Designing a minibinder against a heme NO-binding domain

A site that mixes oily side chains with charged ones poses a chemical problem: a binder must cover the nonpolar surface closely without stranding a charge away from water or a partner. The target here is a heme NO-binding domain-containing protein from Myxococcota, possibly one domain of it, and the binder is a 73-residue minibinder with three helices. All structures and outcomes come from computational prediction, and no binding was measured.

Target sequence: MKGIIFNLLEDFIVDGWGEERFEQIMTGCPLHTSSAFVGPGTYPDSDLFAIVERTTAELGIDTPTALRAFGRYAMPRLAARFDVFVRDHRHPKSFLCTVDGIIHVEVRKLFEHAEPPRIWFEDPSPDKLVLHYHSKRKLCALFEGLLDGTADYFSVPLTREQTACMSDGAPSCDFLLKFSR

Starting binder: GNPNFSILFLFQVMMQIDEFEAEREENGDAVARALFEEFLRKLRKLAAKYPDNEQLQAVLQFAEESYAEFVAQ

Computed backbone of the complex, before any changes:
Amino acid sequence: MKGIIFNLLEDFIVDGWGEERFEQIMTGCPLHTSSAFVGPGTYPDSDLFAIVERTTAELGIDTPTALRAFGRYAMPRLAARFDVFVRDHRHPKSFLCTVDGIIHVEVRKLFEHAEPPRIWFEDPSPDKLVLHYHSKRKLCALFEGLLDGTADYFSVPLTREQTACMSDGAPSCDFLLKFSR
Amino acid sequence: GNPNFSILFLFQVMMQIDEFEAEREENGDAVARALFEEFLRKLRKLAAKYPDNEQLQAVLQFAEESYAEFVAQ
Repeated sequence: MKGIIFNLLEDFIVDGWGEERFEQIMTGCPLHTSSAFVGPGTYPDSDLFAIVERTTAELGIDTPTALRAFGRYAMPRLAARFDVFVRDHRHPKSFLCTVDGIIHVEVRKLFEHAEPPRIWFEDPSPDKLVLHYHSKRKLCALFEGLLDGTADYFSVPLTREQTACMSDGAPSCDFLLKFSR
Repeated sequence: GNPNFSILFLFQVMMQIDEFEAEREENGDAVARALFEEFLRKLRKLAAKYPDNEQLQAVLQFAEESYAEFVAQ
């Protein structure tokens, strides 16, 4: 997991529950990383989940709820940091649509040597988008939150219906999105 | 304007880089480094086809910086 994601998680906890609660949570975490998380660095996913699990235990919330809330918090802040991906979009649908790695040969070749993290789309109508997410990490709840945060960032409400989930044995997490405008 | 390399494409690249860290733990530093270098070779080739695509150039720079951190460990 990239250090920027850990920094956002730390900020999420501080902003939501304060520095004292954050220190209590971090003091109790069995982390592999002994130093601060640095934005460009890469750290074990187990450290992210250790922080989330400790946070959920301290706050009495379930892990999918925590991951959705974190994803919603994180997405506008990621968009602000990575302005080049945002500045030419006025709507979450155009922002979310990316080059299709299934169809585009060179993008497919870029990810061909592992079970790659994959996102692909179907465009059934102007006010809808079908999203497919696949990753070994099975972070569907975090991805759900990122979609909600995208809607917040553009001020375009969306509804999402999940039609398949990797945690239920499906080959991907599938979402139908409907945009209010 | 060329292909849309959105923030979701950046997330795919981030997730792939995380796979190289997992590979280091499983199969050692040399194997993981070789896989990361091959990924960068392909990404540089893709970026060279779209030299005016600011999104793709930003993704390439992110991956290059991540590689520098990867080899510094």

Each mutant is made from, and compared with, the baseline, meaning the best design so far. Replacements are always in the binder.

1. Does Met14Trp/Leu46Ile raise, lower or preserve binding? It is predicted to preserve it, so the baseline stands. In helix 1, Met14 lies against target Lys2 and Phe82; the larger tryptophan keeps Lys2 and trades Phe82 for Ile4 and Ile5. In helix 2, isoleucine meets target Glu106 as leucine did. Exchanging one nonpolar contact for another plausibly brings little net gain.

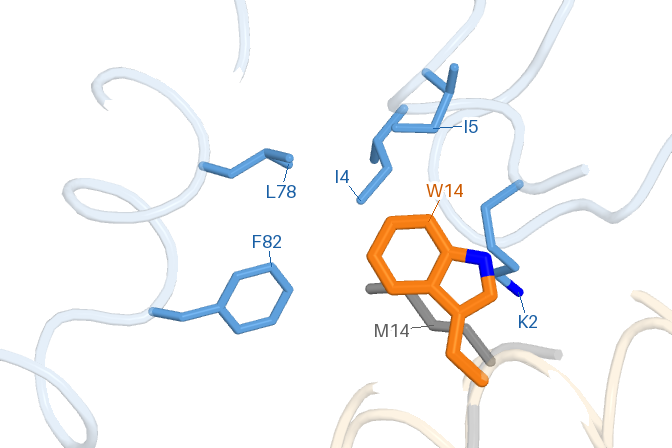
Met14Trp near target Lys2, Ile4, Ile5 and Phe82, with the old side chain gray, the new one orange and target residues blue. Throughout, dashed lines are the polar contacts of just the one model drawn; the discussion ignores those that don't recur across predictions.

2. Does Ile7Phe make this a weaker binder? Not weaker in the model, just equivalent, and it is not kept. Ile7, in helix 1, sits among target Met75, Leu78, Phe85 and Phe95. The ring retains these and reaches Phe82, but binder Phe11 loses Met75 and Leu78, which may cancel the benefit.

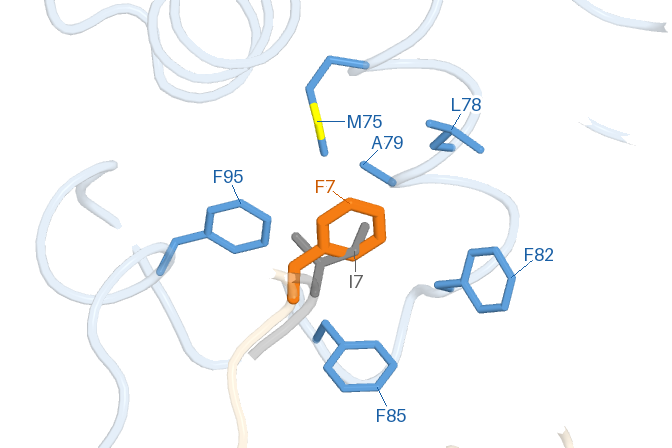
Ile7Phe among target Met75, Leu78, Phe82, Phe85 and Phe95.

3. Is Lys42Tyr/Lys49Arg beneficial, detrimental or neutral? Neutral, by prediction, and the baseline is unchanged. These helix 2 lysines form salt bridges, Lys42 with target Glu112 and Lys49 with Glu106, and Lys42 also hydrogen-bonds to the target's Lys109 backbone. Tyrosine only grazes target Leu110, and arginine only grazes Glu106. The lost bonds seem to be worth little, perhaps because water competes for them.

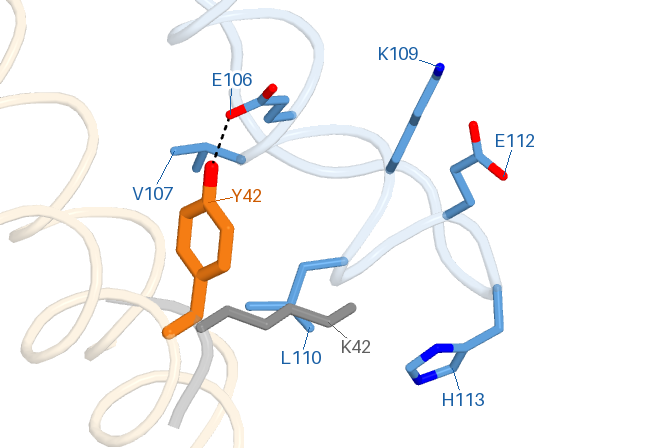
Lys42Tyr near target Lys109, Leu110 and Glu112.

4. Suppose Lys42Glu/Leu43Tyr were introduced: what would happen to binding? The model expects little change, so neither is adopted. Glutamate gives up the lysine's bonds to target Lys109 and Glu112, while tyrosine covers target Leu110 as leucine did. Tolerance of a reversed charge strengthens the inference that binder position 42 contributes little.

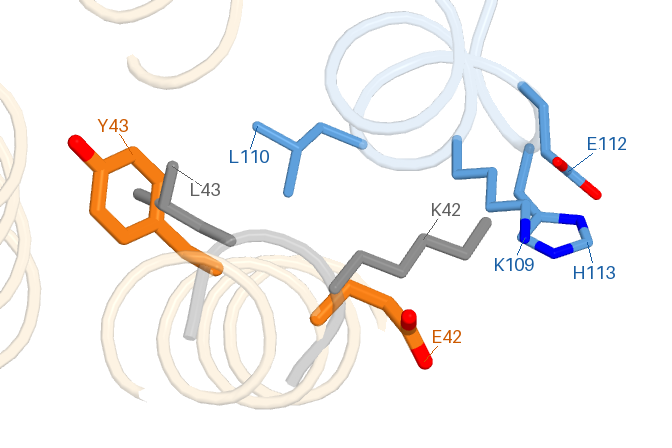
Lys42Glu/Leu43Tyr near target Lys109, Leu110 and Glu112.

5. True or false: with Ile7Leu, the binder no longer binds as well as the baseline? False; it is predicted to bind just as well, and Ile7 stays. Leucine keeps the isoleucine's neighbors and adds target Phe82. This hydrophobic pocket apparently accepts several shapes of hydrocarbon side chain.

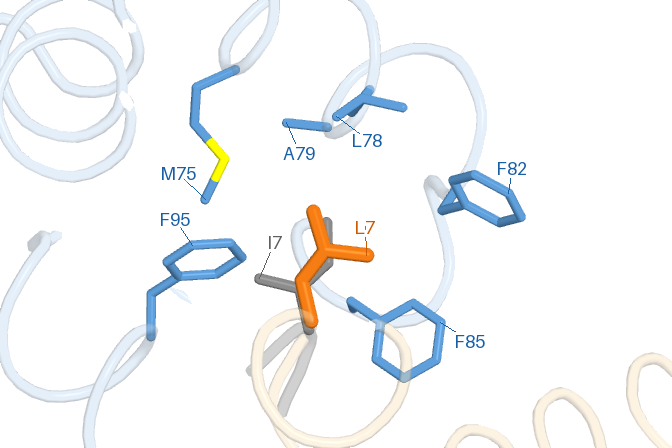
Ile7Leu among target Met75, Leu78, Phe82, Phe85 and Phe95.

6. Would Gln55Lys make the binder better? Yes, according to the prediction, and it becomes the baseline. In helix 3, glutamine and lysine both rest against target Val84 and Phe85, so the local contacts do not explain the gain. Elsewhere, binder Glu21, Glu25 and Glu69 pick up target Tyr43, Pro44 and Val38 respectively, while binder Asn4 loses hydrogen bonds to the target backbone. A small resettling of the binder may be responsible.

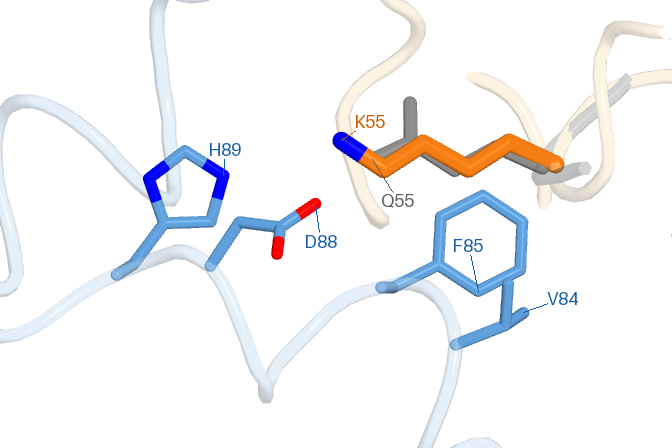
Gln55Lys near target Val84, Phe85, Asp88 and His89.

7. Does Phe39Met raise, lower or preserve binding? Computed binding is preserved, and Phe39 remains. This helix 2 ring leans on target Leu110 and Phe111, which methionine only brushes. Close contact here seems dispensable, possibly because binder Phe9 covers the same residues.

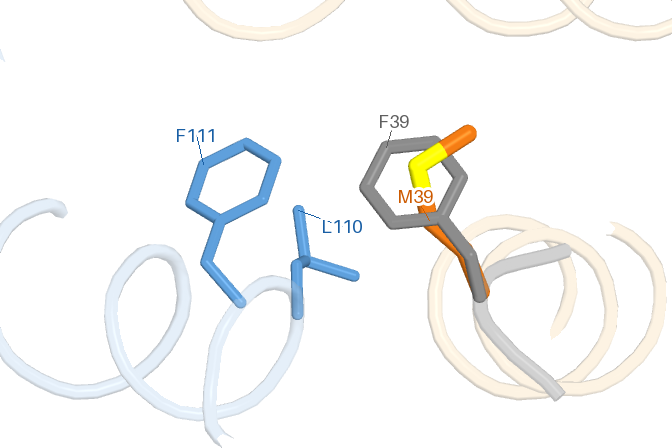
Phe39Met beside target Leu110 and Phe111.

8. Does Lys55Met/Ser66Ile make this a weaker binder? Yes, far weaker in the model, and it is discarded. Methionine keeps target Val84 and Phe85 but removes the newly gained charge. In helix 3, isoleucine touches target Lys2 but cannot supply the serine's hydrogen bond to it. Binder Met14 also loses Lys2 and Phe82, and binder Asp18 loses its bond to the Lys2 backbone. Disruption around the target's N-terminus is a plausible cause, though either replacement could contribute.

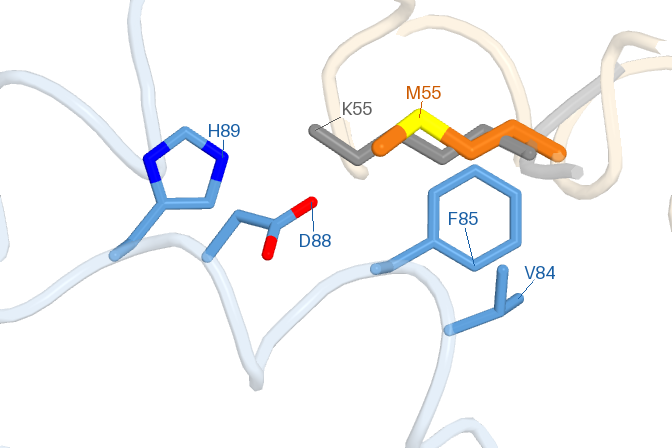
Lys55Met near target Val84, Phe85, Asp88 and His89.

9. Is Leu8Val/Phe39Val beneficial, detrimental or neutral? It is predicted to be detrimental and is dropped. Leu8, in helix 1, contacts target Leu96 and Ile119, but the shorter valine reaches only Ile119. Val39 scarcely meets target Leu110 and loses Phe111, while binder Phe11 loses target Met75 and Leu78. Shrinking both side chains probably leaves the hydrophobic interface underfilled.

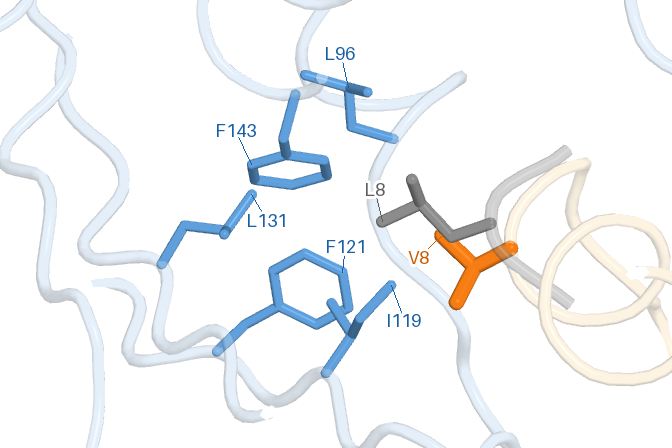
Leu8Val near target Leu96, Ile119 and Phe121.

10. What would happen to binding with Glu19Phe/Glu38Tyr? It would weaken, the model suggests, so the baseline holds. At position 19 in helix 1, contact moves from target Pro117 to Glu115, a charged partner ill suited to phenylalanine. In helix 2, Tyr38 reaches target His113, where glutamate had no lasting contact. Binder Glu21 and Glu69 lose target Tyr43 and Val38, and the new aromatic contacts apparently fail to compensate.

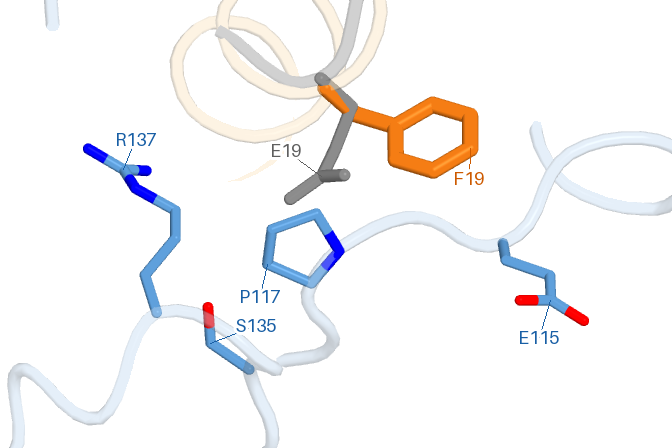
Glu19Phe near target Glu115, Pro117 and Arg137.

11. True or false: with Glu65Tyr, the binder falls short of the baseline? True; its predicted binding is much poorer, and Glu65 stays. Both side chains merely skim target Pro40 from helix 3. Binder Glu25 and Glu69 lose target Pro44 and Val38, hinting at a loosened edge, but the contacts do not account for so large a drop.

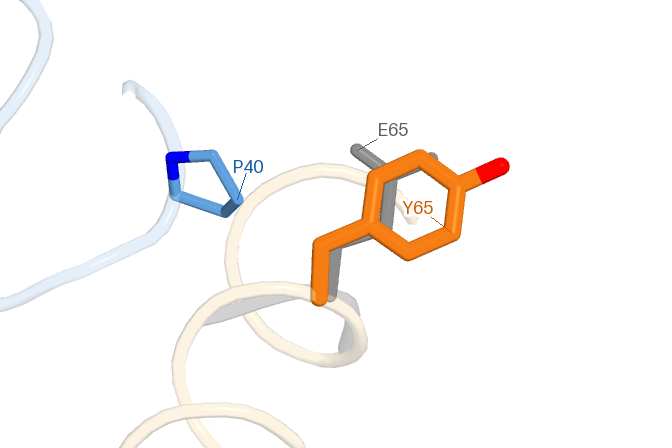
Glu65Tyr beside target Pro40.

12. Would Ile7Tyr/Phe39Trp make the binder better? No; it looks worse in the prediction and is set aside. Tyrosine keeps target Met75, Phe85 and Phe95, but brings a hydroxyl into oily surroundings. Tryptophan hydrogen-bonds to the target's Leu110 backbone and loses Phe111, while binder Lys42 loses target Lys109 and Leu110. A buried hydroxyl or a crowding tryptophan could each explain the result.

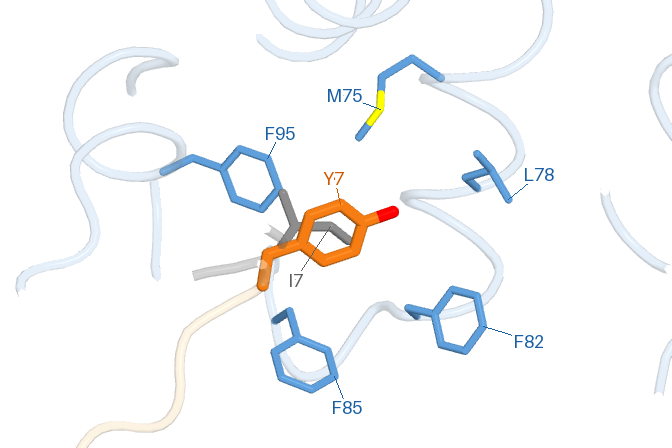
Ile7Tyr among target Met75, Phe85 and Phe95.

13. Does Leu8Phe/Gln12Phe raise, lower or preserve binding? It lowers modelled binding and is not retained. Phe8 adds target Val99 to Leu96 and Ile119. One helical turn along, Phe12 gains target Ile102 and Ile119 but forfeits the glutamine's hydrogen bond to the Pro117 backbone. Binder Met15 loses target Ile119 and Tyr133. The missing bond, or crowding by neighboring rings, may outweigh the extra hydrophobic contact.

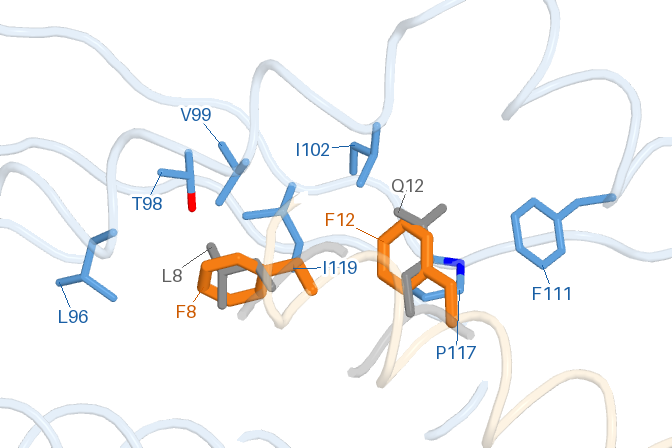
Leu8Phe/Gln12Phe near target Leu96, Val99, Ile102, Phe111, Pro117 and Ile119.

14. Does Ser6Trp/Leu46Lys make this a weaker binder? Yes, it is predicted to be far weaker, and the baseline survives. Ser6, in the loop before helix 1, hydrogen-bonds with target Leu96 and Thr98; tryptophan instead lies against Phe85 and Ile103. Lys46 gains a salt bridge with target Glu106. The binder moves on the target, however, its Leu8 losing Leu96 and its Phe11 losing Met75 and Leu78. The bulky tryptophan is a likely cause, though it is not tested alone.

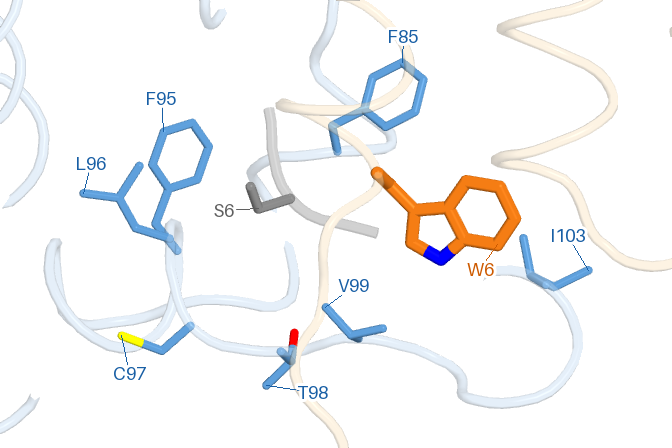
Ser6Trp near target Phe85, Leu96, Thr98 and Ile103.

15. Is Ile7Phe/Met15Glu beneficial, detrimental or neutral? Beneficial, by prediction, and this mutant is the new baseline. Phe7 adds target Leu78 and Phe82. In helix 1, position 15 trades nonpolar contacts with target Pro117, Ile119 and Tyr133 for a hydrogen bond to Ser135 and a salt bridge with Arg137. Because Ile7Phe alone was neutral, the well-partnered glutamate is the likelier contributor, although that comparison used an earlier baseline.

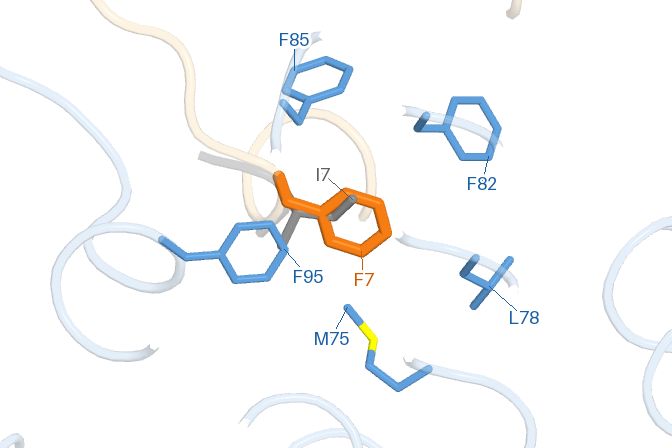
Ile7Phe among target Met75, Leu78, Phe82, Phe85 and Phe95.

16. What would Ser66Asp/Gln73Asn do to binding? It is expected to weaken it, so neither is kept. Aspartate turns the serine's hydrogen bond with target Lys2 into a salt bridge and touches Pro40. At the binder's C-terminus, the shorter asparagine loses glutamine's light contact with target Gly41, Thr42 and Tyr43. Binder Ile17 loses target Thr42, and binder Asp18 loses its Lys2 backbone bond and close contact with Arg137. The new bridge may come at the expense of that network.

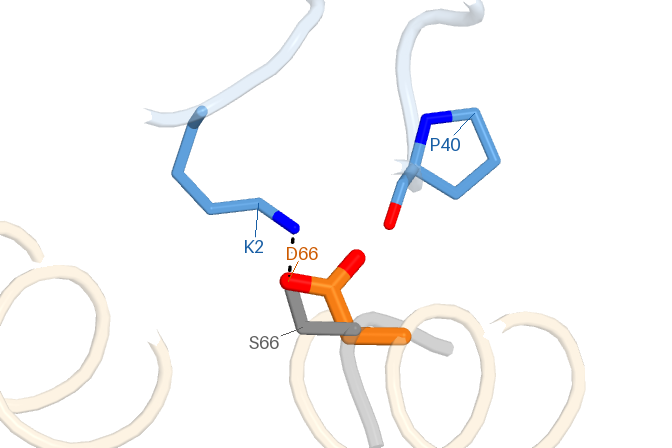
Ser66Asp beside target Lys2 and Pro40.

17. True or false: with Leu8Phe/Glu25Gln, the binder no longer matches the baseline's binding? False; it is predicted to bind better, and both replacements are carried forward. Phe8 keeps target Ile119 and exchanges Thr98 for Pro117 and Arg118, laying its ring along a strand. In helix 1, Gln25 keeps target Pro44 while shedding a negative charge next to target Asp45. Either could help. Unlike in mutant 13, Phe8 now has Gln12 and Glu15 as neighbors, so its value may depend on context.

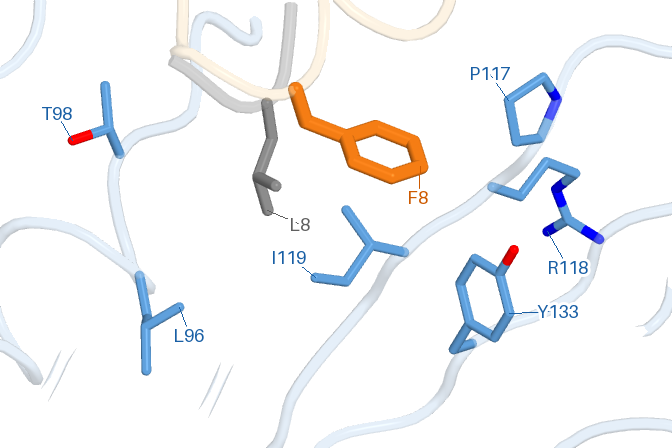
Leu8Phe near target Thr98, Pro117, Arg118 and Ile119.

The best design combines Ile7Phe, Leu8Phe, Met15Glu, Glu25Gln and Gln55Lys. It is predicted to bind far better than the starting binder, and its interface is modelled with confidence.

Final binder: GNPNFSFFFLFQVMEQIDEFEAERQENGDAVARALFEEFLRKLRKLAAKYPDNEKLQAVLQFAEESYAEFVAQ

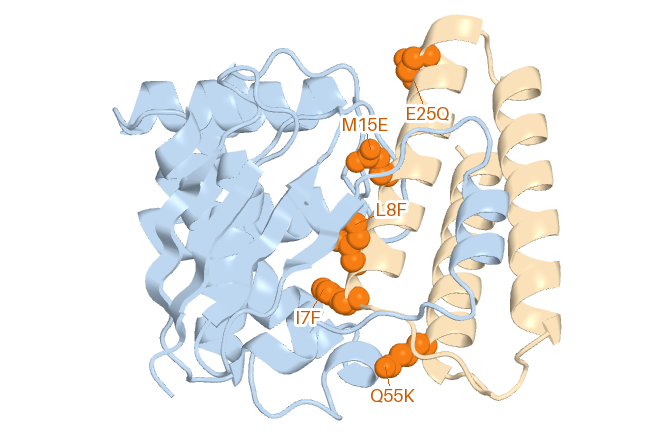
The final complex, with the target pale blue, the binder pale orange and side chains that differ from the start as orange spheres.

For this target, the predictions favor a first helix that is hydrophobic at its start and acidic further along. Binder Phe7, Leu10 and Phe11 cover the patch formed by target Met75, Leu78, Phe82, Phe85 and Phe95, with isoleucine or leucine also serving at position 7. Binder Phe8 lies along target Pro117 to Ile119, and binder Phe9 and Phe39 cover Leu110 and Phe111. Binder Glu15 and Asp18 pair with target Arg137, and Glu19 with Lys136.

The favored designs also keep a small serine at binder position 6, Gln12 for the target's Pro117 backbone, Lys55 beside target Val84 and Phe85, Glu65 at the edge, and Ser66 bonded to target Lys2. The helix 2 salt bridges appear expendable.

The clearest thing to avoid is tyrosine at binder position 65. More tentatively, since these come from paired replacements, the predictions disfavor bulky rings at 6, 12 and 19, a hydroxyl at 7, shrinking 8 and 39 together, and changes that disturb the contacts around target Lys2.